# Tuning a three-helix minibinder against an HPt domain

The target is an HPt domain-containing protein from an unclassified Treponema; HPt domains typically pass phosphoryl groups between signaling proteins. The sequence used here may be one domain of a longer protein.

Target sequence: MTVKEVYEQTNSDYEDAMERLGSEKLISKYLLKFMDLTDYSDMINSIQIKDWDGGFKASHNLKGIALNMSFTELARSGSELCDTMRHGAPKTDISELVSKVSSDYKTIMNILEKYKEEM

The site lies mostly on target helices. Leu21, Leu26, Ile65, Leu67 and Met69 offer greasy surface, Tyr30 and Phe34 add aromatic rings, and Lys25, Lys29, Lys33 and Lys63 bring positive charge. His60 and Asn68 can hydrogen-bond.

The binder is a 74-residue minibinder. Its helix 2 supplies most of the starting contacts, and helix 3 supplies the rest.

Starting binder: MTEAEQRARFERAAREARERLAELYEEGRGRGHDDIDFLDWMLDVAGRSSVDGHPDVMAVVERWIRQIERELAQ

In silico complex, binder last:
């Protein structure tokens, strides 16, 4: 699997990633390092215990990295979820937003696992 | 250049870049913090990695710093 195929299979913006990072070699390095981030699990755990400041910080970090790695769907869903916790407890039920972020994140992780195995 | 000299060069450049990013963060009143946090992550990963990739990382970091500077100057 190529770097371009990772972006195609995750419905993400390969050309934007090339503009930001300059080469597939550098993108590949940071694709593998994305798999080591704990922001997703920290976000989930914080939400479960109603730690909204922790949830905001973790989702904000996840969204920022997704934006800069050009993961289009996760950047969008992460931003929506992040905004619900910006000022403390969400005003509405966020379970569907959490499910969307989780789905987007797991799609990326499944493709990255396949990418890593084929290296 | 030796690997030790290459690493020392990177550490110096990374420290200077981090200092500049901190200044830009304050000047922008927090605007662009997503980009700044990402660049800090790139530098952290590079510091724990082979020296061969250091010039490529620094080229990206320096380009983004110049872009942030241009945006704040307007």
């Amino acid at each position: 699997m190529t770097v371009k195929e990772v972006y195609e299979q995750t419905n993400s913006d390969y050309e934007d990633a090339m503009e930001r990072l300059g080469s597939e070699k550098l993108i590949s390095k940071y694709l593998l390092k994305f798999m080591d981030l704990t922001d997703y699990s920290d976000m989930i755990n914080s939400i479960q215990i109603k730690d909204w400041d922790g949830g905001f910080k973790a989702s904000h970090n996840l969204k920022g990295i997704a934006l800069n790695m050009s993961f289009t769907e996760l950047a969008r869903s992460g931003s929506e979820l992040c905004d619900t916790m910006r000022h403390g407890a969400p005003k509405t039920d966020i379970s569907e937003l959490v499910s969307k972020v989780s789905s987007d994140y797991k799609t990326i992780m499944n493709i990255l696992e396949k990418y890593k195995e084929e290296m | 250049m030796t690997e030790a000299e290459q690493r020392a060069r990177f550490e110096r450049a990374a420290r200077e870049a981090r200092e500049r990013l901190a200044e830009l963060y304050e000047e922008g009143r927090g605007r662009g913090h997503d980009d700044i946090d990402f660049l800090d992550w790139m530098l952290d990963v590079a510091g724990r990695s082979s020296v061969d990739g250091h010039p490529d990382v620094m080229a990206v970091v320096e380009r983004w710093i110049r872009q942030i500077e241009r945006e704040l100057a307007q």

Every structure and every outcome below is computed; nothing here has been measured in a laboratory. Each candidate is compared with the working design, the best version so far.

## His33Leu and Phe38Gln

Both edits fall on binder helix 2. In the starting model, His33 hydrogen-bonds to and packs against target His60, while Phe38 sits against target Leu21, Asn68 and Met69.

Given His33Leu and Phe38Gln, the variant is expected to fall far short of the working design in binding the target. The model offers no reliable placement for either new side chain. A likely reason is that leucine cannot hydrogen-bond to His60 and glutamine is a poor substitute for a greasy ring, but the pair is not separated. The starting design stays.

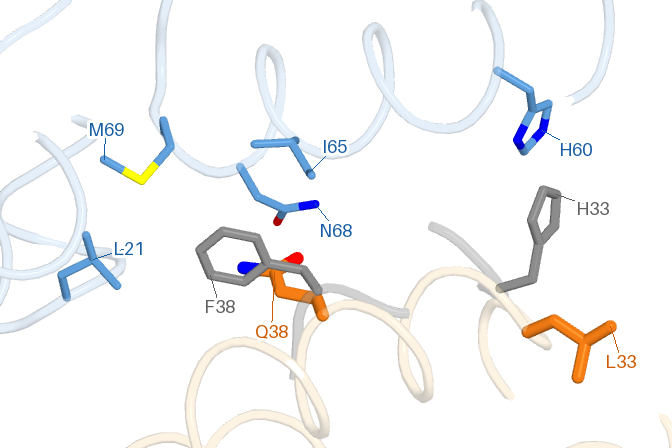
Close-up of Phe38Gln and His33Leu laid onto the earlier pose, old side chains gray, new ones orange, and target residues, including His60, Leu21 and Met69, blue. Only one of the repeated predictions is pictured each time, with dashes for its possible hydrogen bonds; the description keeps to bonds found in a majority of the models.

## Val45Gln and Val57Tyr

Val45, on helix 2, packs against target Tyr30 and Lys33. Val57, on helix 3, makes only marginal contact with target Leu26 and Tyr30.

The thing to know about this pair is that it is predicted to weaken the interaction with the target severely. No trustworthy pose shows where the new side chains go. Glutamine's polarity may suit Val45's packed position poorly, and tyrosine is much bulkier than valine; either edit could be responsible. Neither is kept.

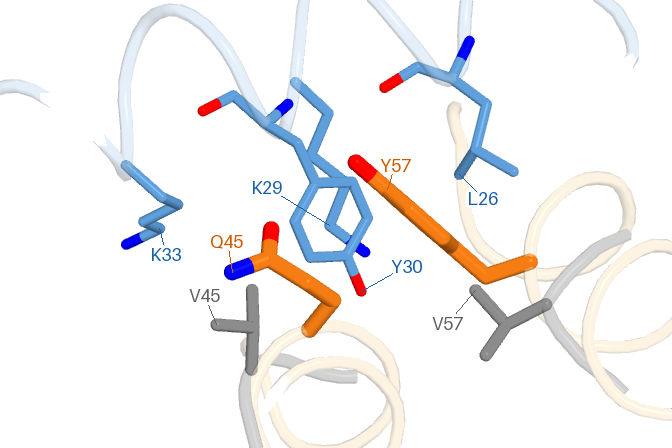
Close-up of Val45Gln and Val57Tyr laid onto the earlier pose, near target Leu26, Lys29, Tyr30 and Lys33.

## Phe38Glu

This edit stands alone. Phe38 still packs on target Leu21, Asn68 and Met69, and the edit replaces its ring with a negatively charged chain.

When you put Phe38Glu into the binder, predicted affinity for the target falls steeply. The new contacts cannot be read with confidence, but the drop belongs to this edit alone. The probable cause is a charge placed where a greasy ring had been packing. Phe38 remains in the working design.

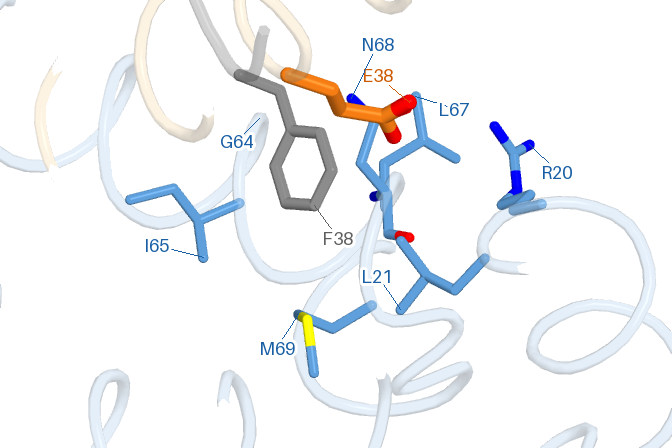
Close-up of Phe38Glu laid onto the earlier pose, with target Leu21, Asn68 and Met69 among the residues drawn.

## Phe38Tyr, Ser49Thr and Val60Glu

Phe38Tyr keeps the aromatic ring and adds a hydroxyl. Ser49, in the loop after helix 2, hydrogen-bonds to target Lys29, and Val60, on helix 3, packs on target Leu21.

Given these three edits, the variant is expected to fall far short of the working design in binding the target. Its pose is too uncertain to show new contacts. Val60Glu puts charge against a leucine, which is a plausible problem, but the added hydroxyl or the threonine could also contribute. All three edits are dropped.

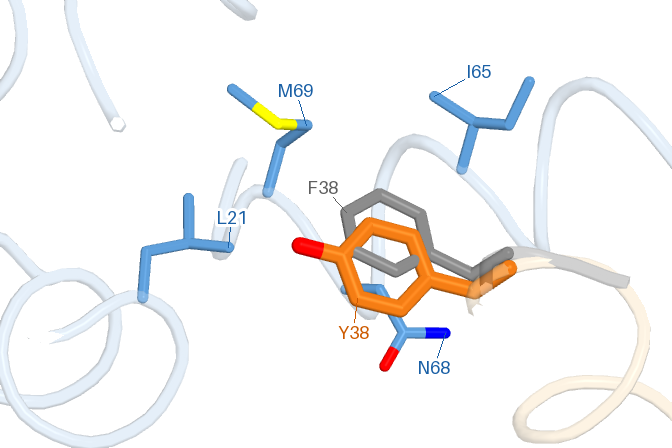
Close-up of Phe38Tyr laid onto the earlier pose, beside target Leu21, Ile65, Asn68 and Met69.

## Phe38Ile and Arg63Met

Phe38Ile stays greasy but gives up the ring. Arg63, on helix 3, uses its side chain to hydrogen-bond to the backbone of target Glu19 and Arg20.

The thing to know about this combination is that it is predicted to weaken the interaction with the target by a large margin. Again, the placement is unreliable. Methionine cannot replace arginine's hydrogen bonds, and isoleucine has a different shape from phenylalanine, so both are suspects. The working design is unchanged.

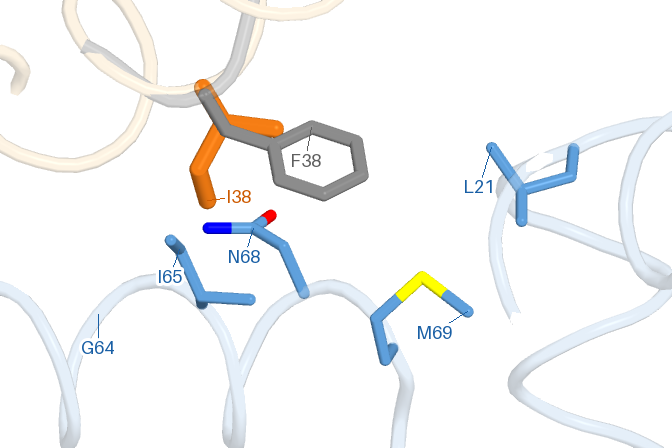
Close-up of Phe38Ile laid onto the earlier pose, with target Leu21, Gly64, Ile65, Asn68 and Met69.

## Phe38Asn and Ser49Gln

Phe38 again starts from its packing on target Leu21, Asn68 and Met69, and Ser49 from its hydrogen bond to target Lys29. Both replacements are polar amides.

When you put Phe38Asn and Ser49Gln into the binder, predicted affinity for the target falls sharply. No dependable pose reveals what they touch. Asparagine is small and polar, so it probably cannot supply the packing of phenylalanine; the share due to Ser49Gln is unknown. Neither edit is adopted.

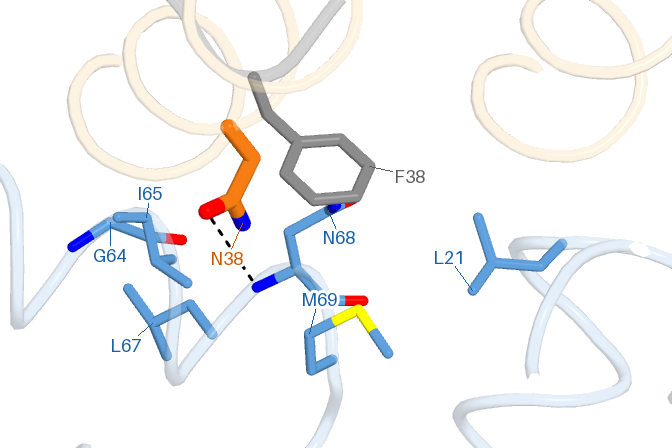
Close-up of Phe38Asn, with target Leu21, Asn68 and Met69 among the residues drawn.

## Asp56Glu

Asp56 sits on helix 3 and makes only slight contact with target Leu26. The edit keeps the negative charge and lengthens the side chain.

Given Asp56Glu, the variant is expected to surpass the working design by a wide margin in binding the target. Glu56 now forms a salt bridge with target Lys25 and packs on Leu26. The extra length likely lets the same charge reach further. Because the edit is alone, the predicted gain is its own, and Glu56 is carried forward.

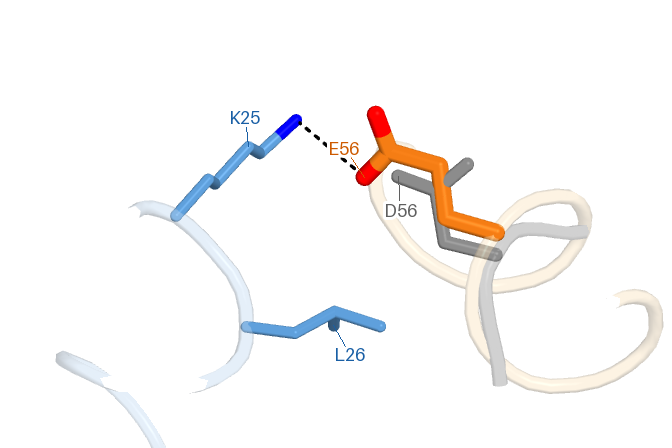
Close-up of Asp56Glu beside target Lys25 and Leu26.

## Ser49Asp and Trp64Arg

Ser49 hydrogen-bonds to target Lys29. Trp64, on helix 3, packs on target Arg20 and Asn68, and its side chain hydrogen-bonds to the backbone of Arg20.

The thing to know about this pair is that it is predicted to strengthen the interaction with the target, a plain gain. Asp49 forms a salt bridge with Lys29, a sensible match of opposite charges. Arg64 sits near Arg20, where like charges may instead carry a cost. Elsewhere, binder Asp37 gains a hydrogen bond to target His60, and binder Trp41 packs on target Met69. The two edits are not separated, and both are carried forward.

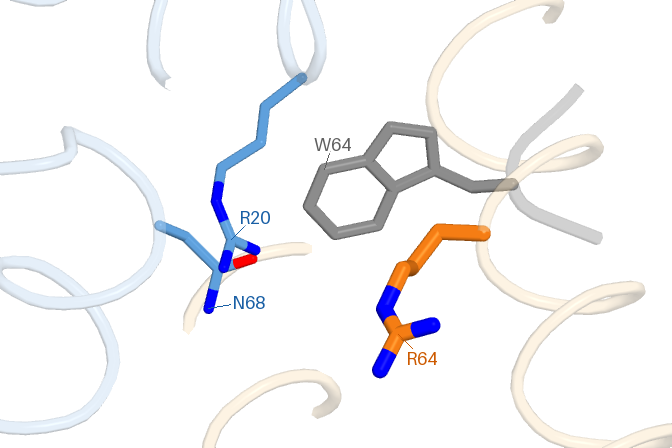
Close-up of Trp64Arg beside target Arg20 and Asn68.

## Ala4Glu, Gln6Glu and Gly53Leu

Ala4 and Gln6 lie on helix 1, and Gly53 on helix 3. None makes a steady contact with the target.

When you put these three edits into the binder, predicted affinity for the target rises plainly. Leu53 now packs on target Lys25, Leu26 and Lys29, while Glu4 and Glu6 still touch nothing there. Leucine's added greasy surface is the likeliest contributor, though no variant isolates it. Binder Val57 also packs on Leu26, and Arg64 hydrogen-bonds to Asn68, while binder His33 and Asp37 lose their contacts with His60. All three edits are carried forward.

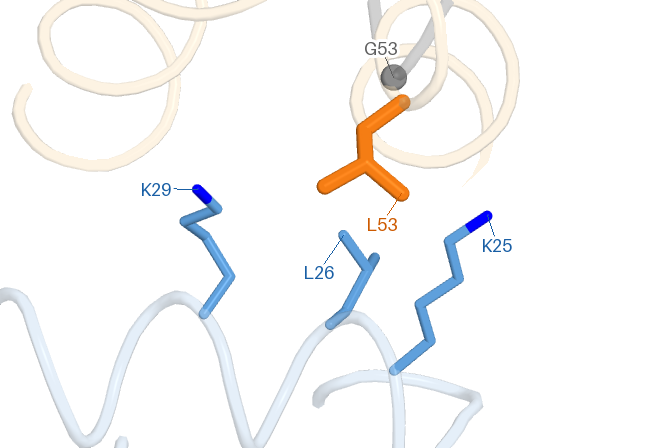
Close-up of Gly53Leu beside target Lys25, Leu26 and Lys29.

## Gly32Val

Gly32 is in the loop before helix 2 and has no steady target contact.

Given Gly32Val, the variant is expected to roughly equal the working design in binding the target. Val32 makes no steady contact either. Binder Met42 gains packing on target Leu26 while Glu56 loses its own, a swap consistent with little net change. The edit is not carried forward.

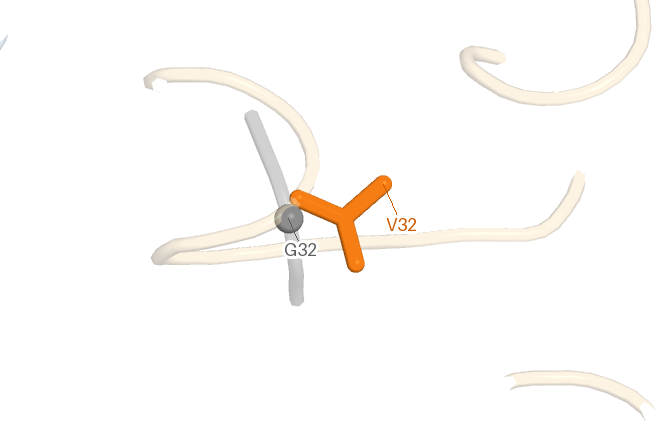
Close-up of Gly32Val, with no target residue near enough to be drawn.

## Thr2Ser, Arg31Glu and His54Ala

Thr2 and Arg31 are in loops, and His54 is on helix 3. All three lack steady target contacts.

The thing to know about this trio is that it is predicted to weaken the interaction with the target, a plain loss. The new residues still touch nothing. Binder Glu56 and Val57 lose their packing on target Leu26, yet Phe38 and Trp41 gain packing on Ile65, and Asp49 gains a salt bridge with Lys33. These mixed changes do not explain the result. The working design stays.

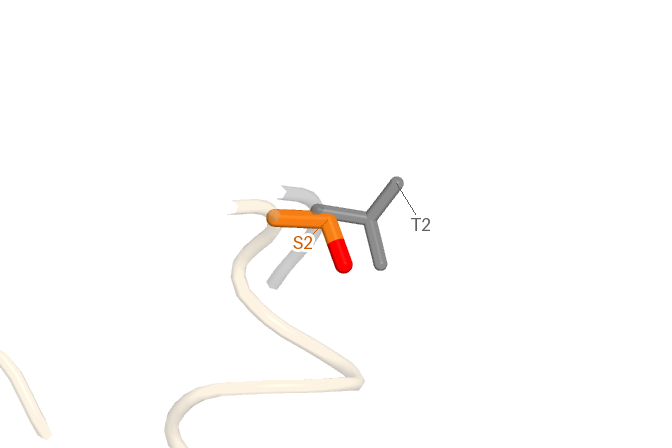
Close-up of Thr2Ser, with no target residue near enough to be drawn.

## Glu19Arg, Tyr25Arg and His54Ala

Glu19 and Tyr25 lie on helix 1, and His54 on helix 3. None steadily touches the target.

When you put these edits into the binder, predicted affinity for the target holds at about the same level. The replacements make no steady contact. Binder Asp49 gains a salt bridge with target Lys33, while Glu56 loses its hydrogen bond to target Ser23; these may offset each other. None of the three is kept.

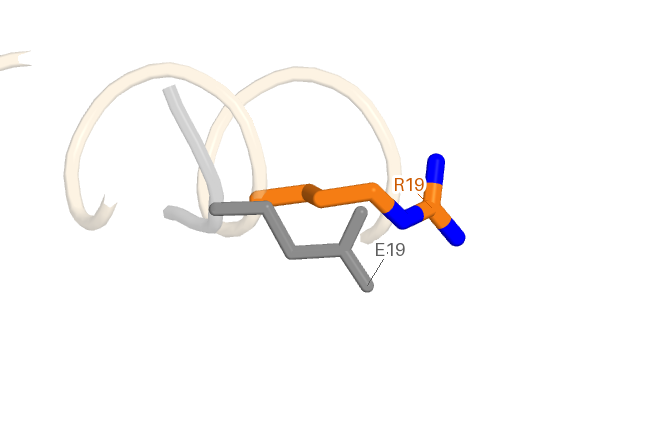
Close-up of Glu19Arg, with no target residue near enough to be drawn.

## Leu53Ile and Glu56Ile

In the working design, Leu53 packs on target Lys25, Leu26 and Lys29. Glu56 hydrogen-bonds to target Ser23 and packs on Leu26.

Given Leu53Ile and Glu56Ile, the variant is expected to fall far short of the working design in binding the target. Ile53 keeps only Lys29, and Ile56 keeps Leu26 but not Ser23. Isoleucine at 56 has no polar group to hold that hydrogen bond, a likely part of the loss, though the edits came together. Leu53 and Glu56 stay.

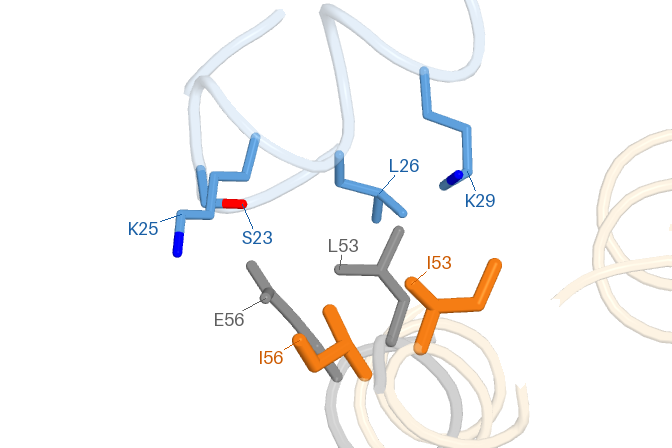
Close-up of Leu53Ile and Glu56Ile beside target Ser23, Lys25, Leu26 and Lys29.

## Val51Leu

Val51, on helix 3, has no steady target contact, and this edit is made alone.

The thing to know about Val51Leu is that it is predicted to weaken the interaction with the target, a plain loss. Leu51 touches nothing on the target. Elsewhere, Glu56 and Val57 lose Leu26, and Arg64 loses Asn68, but Trp41, Met42 and Asp49 each gain a contact. The contacts alone do not settle the cause. Val51 stays.

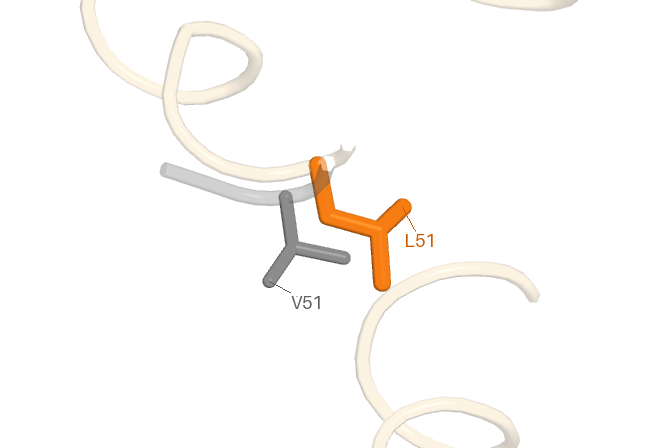
Close-up of Val51Leu, with no target residue near enough to be drawn.

## Phe38Ser, Met42Val and Val45Trp

All three edits are on helix 2. Phe38 packs on target Leu21, Asn68 and Met69; Met42 packs on Leu21 and Tyr30, and its backbone hydrogen-bonds to Tyr30; Val45 packs on Tyr30 and Lys33.

When you put these edits into the binder, predicted affinity for the target falls dramatically. The new contacts cannot be modelled reliably. Serine is too small and polar to replace phenylalanine's packing, a probable factor, but the other two edits may matter as well. None is adopted.

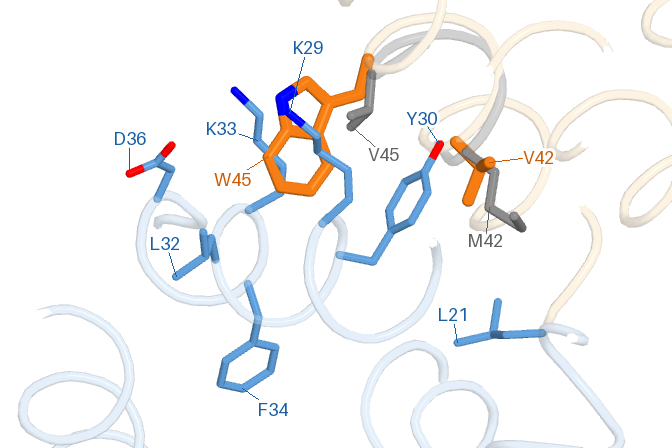
Close-up of Val45Trp and Met42Val laid onto the earlier pose, with target Leu21, Tyr30, Lys33 and Phe34 among the residues drawn.

## Ala46Leu, Leu53Glu and Glu56Ala

Ala46, on helix 2, only grazes target Tyr30. Leu53 packs on target Lys25, Leu26 and Lys29, and Glu56 hydrogen-bonds to Ser23 and packs on Leu26.

Given these three edits, the variant is expected to fall far short of the working design in binding the target. No reliable pose shows the replacements. Alanine at 56 cannot make glutamate's polar contact, which may contribute, but the shares cannot be divided. The working design stands.

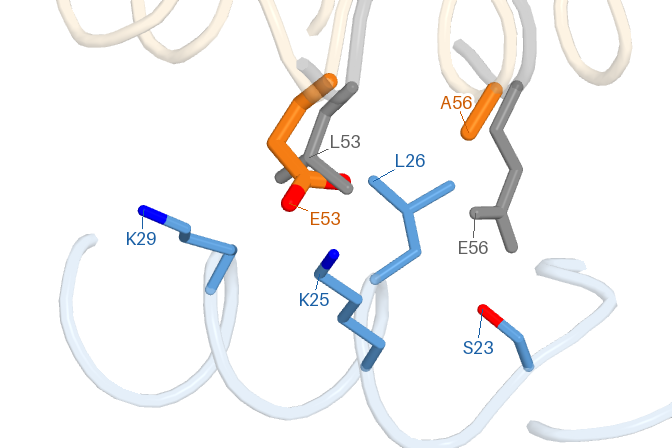
Close-up of Leu53Glu and Glu56Ala beside target Ser23, Lys25, Leu26 and Lys29.

## The final design

The best design overall is the one carrying Ala4Glu, Gln6Glu, Ser49Asp, Gly53Leu, Asp56Glu and Trp64Arg. It is predicted to bind far better than the start.

Final binder: MTEEEERARFERAAREARERLAELYEEGRGRGHDDIDFLDWMLDVAGRDSVDLHPEVMAVVERRIRQIERELAQ

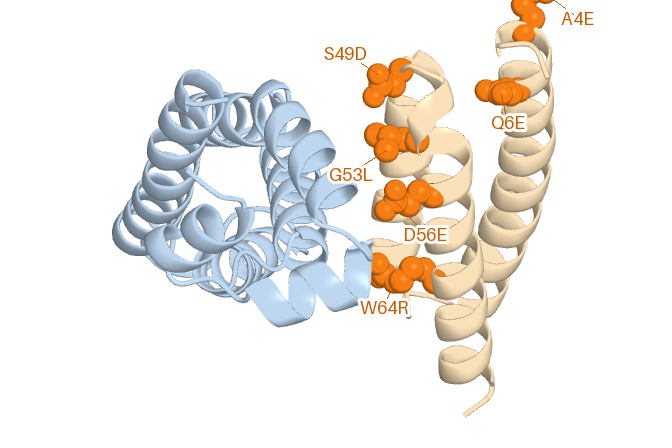
The whole final complex, with the target pale blue, the binder pale orange, and side chains that differ from the start shown as orange spheres.

## What this target wants from a binder

The predictions favor a greasy, aromatic anchor at binder position 38, facing target Leu21, Asn68 and Met69. Phenylalanine is never bettered there: glutamate fails alone, and glutamine, asparagine, serine, isoleucine and tyrosine all fail in company. Around it, Trp41, Met42 and Val45 cover Tyr30 and its neighbors. Trp41 is never varied, and the changes at 42 and 45 are never isolated, so keeping them is the cautious choice.

Near the target's lysines, the predictions favor acidic side chains of the right length. Glutamate at 56 has the clearest support, because lengthening aspartate there helps on its own. Aspartate at 49 looks well matched to Lys29, and leucine at 53 to the surface around Leu26, but both arrive with other edits. Asp34 and Asp35, which pair with Lys63 and Asn68, are untested.

On helix 3, Val60 against Leu21 and Arg63 on the backbone of Glu19 and Arg20 are worth keeping, though their replacements are tested only alongside changes at 38. Avoid charge at position 38, and treat positions away from the interface with care: Val51Leu touches nothing on the target, yet is predicted to cost affinity.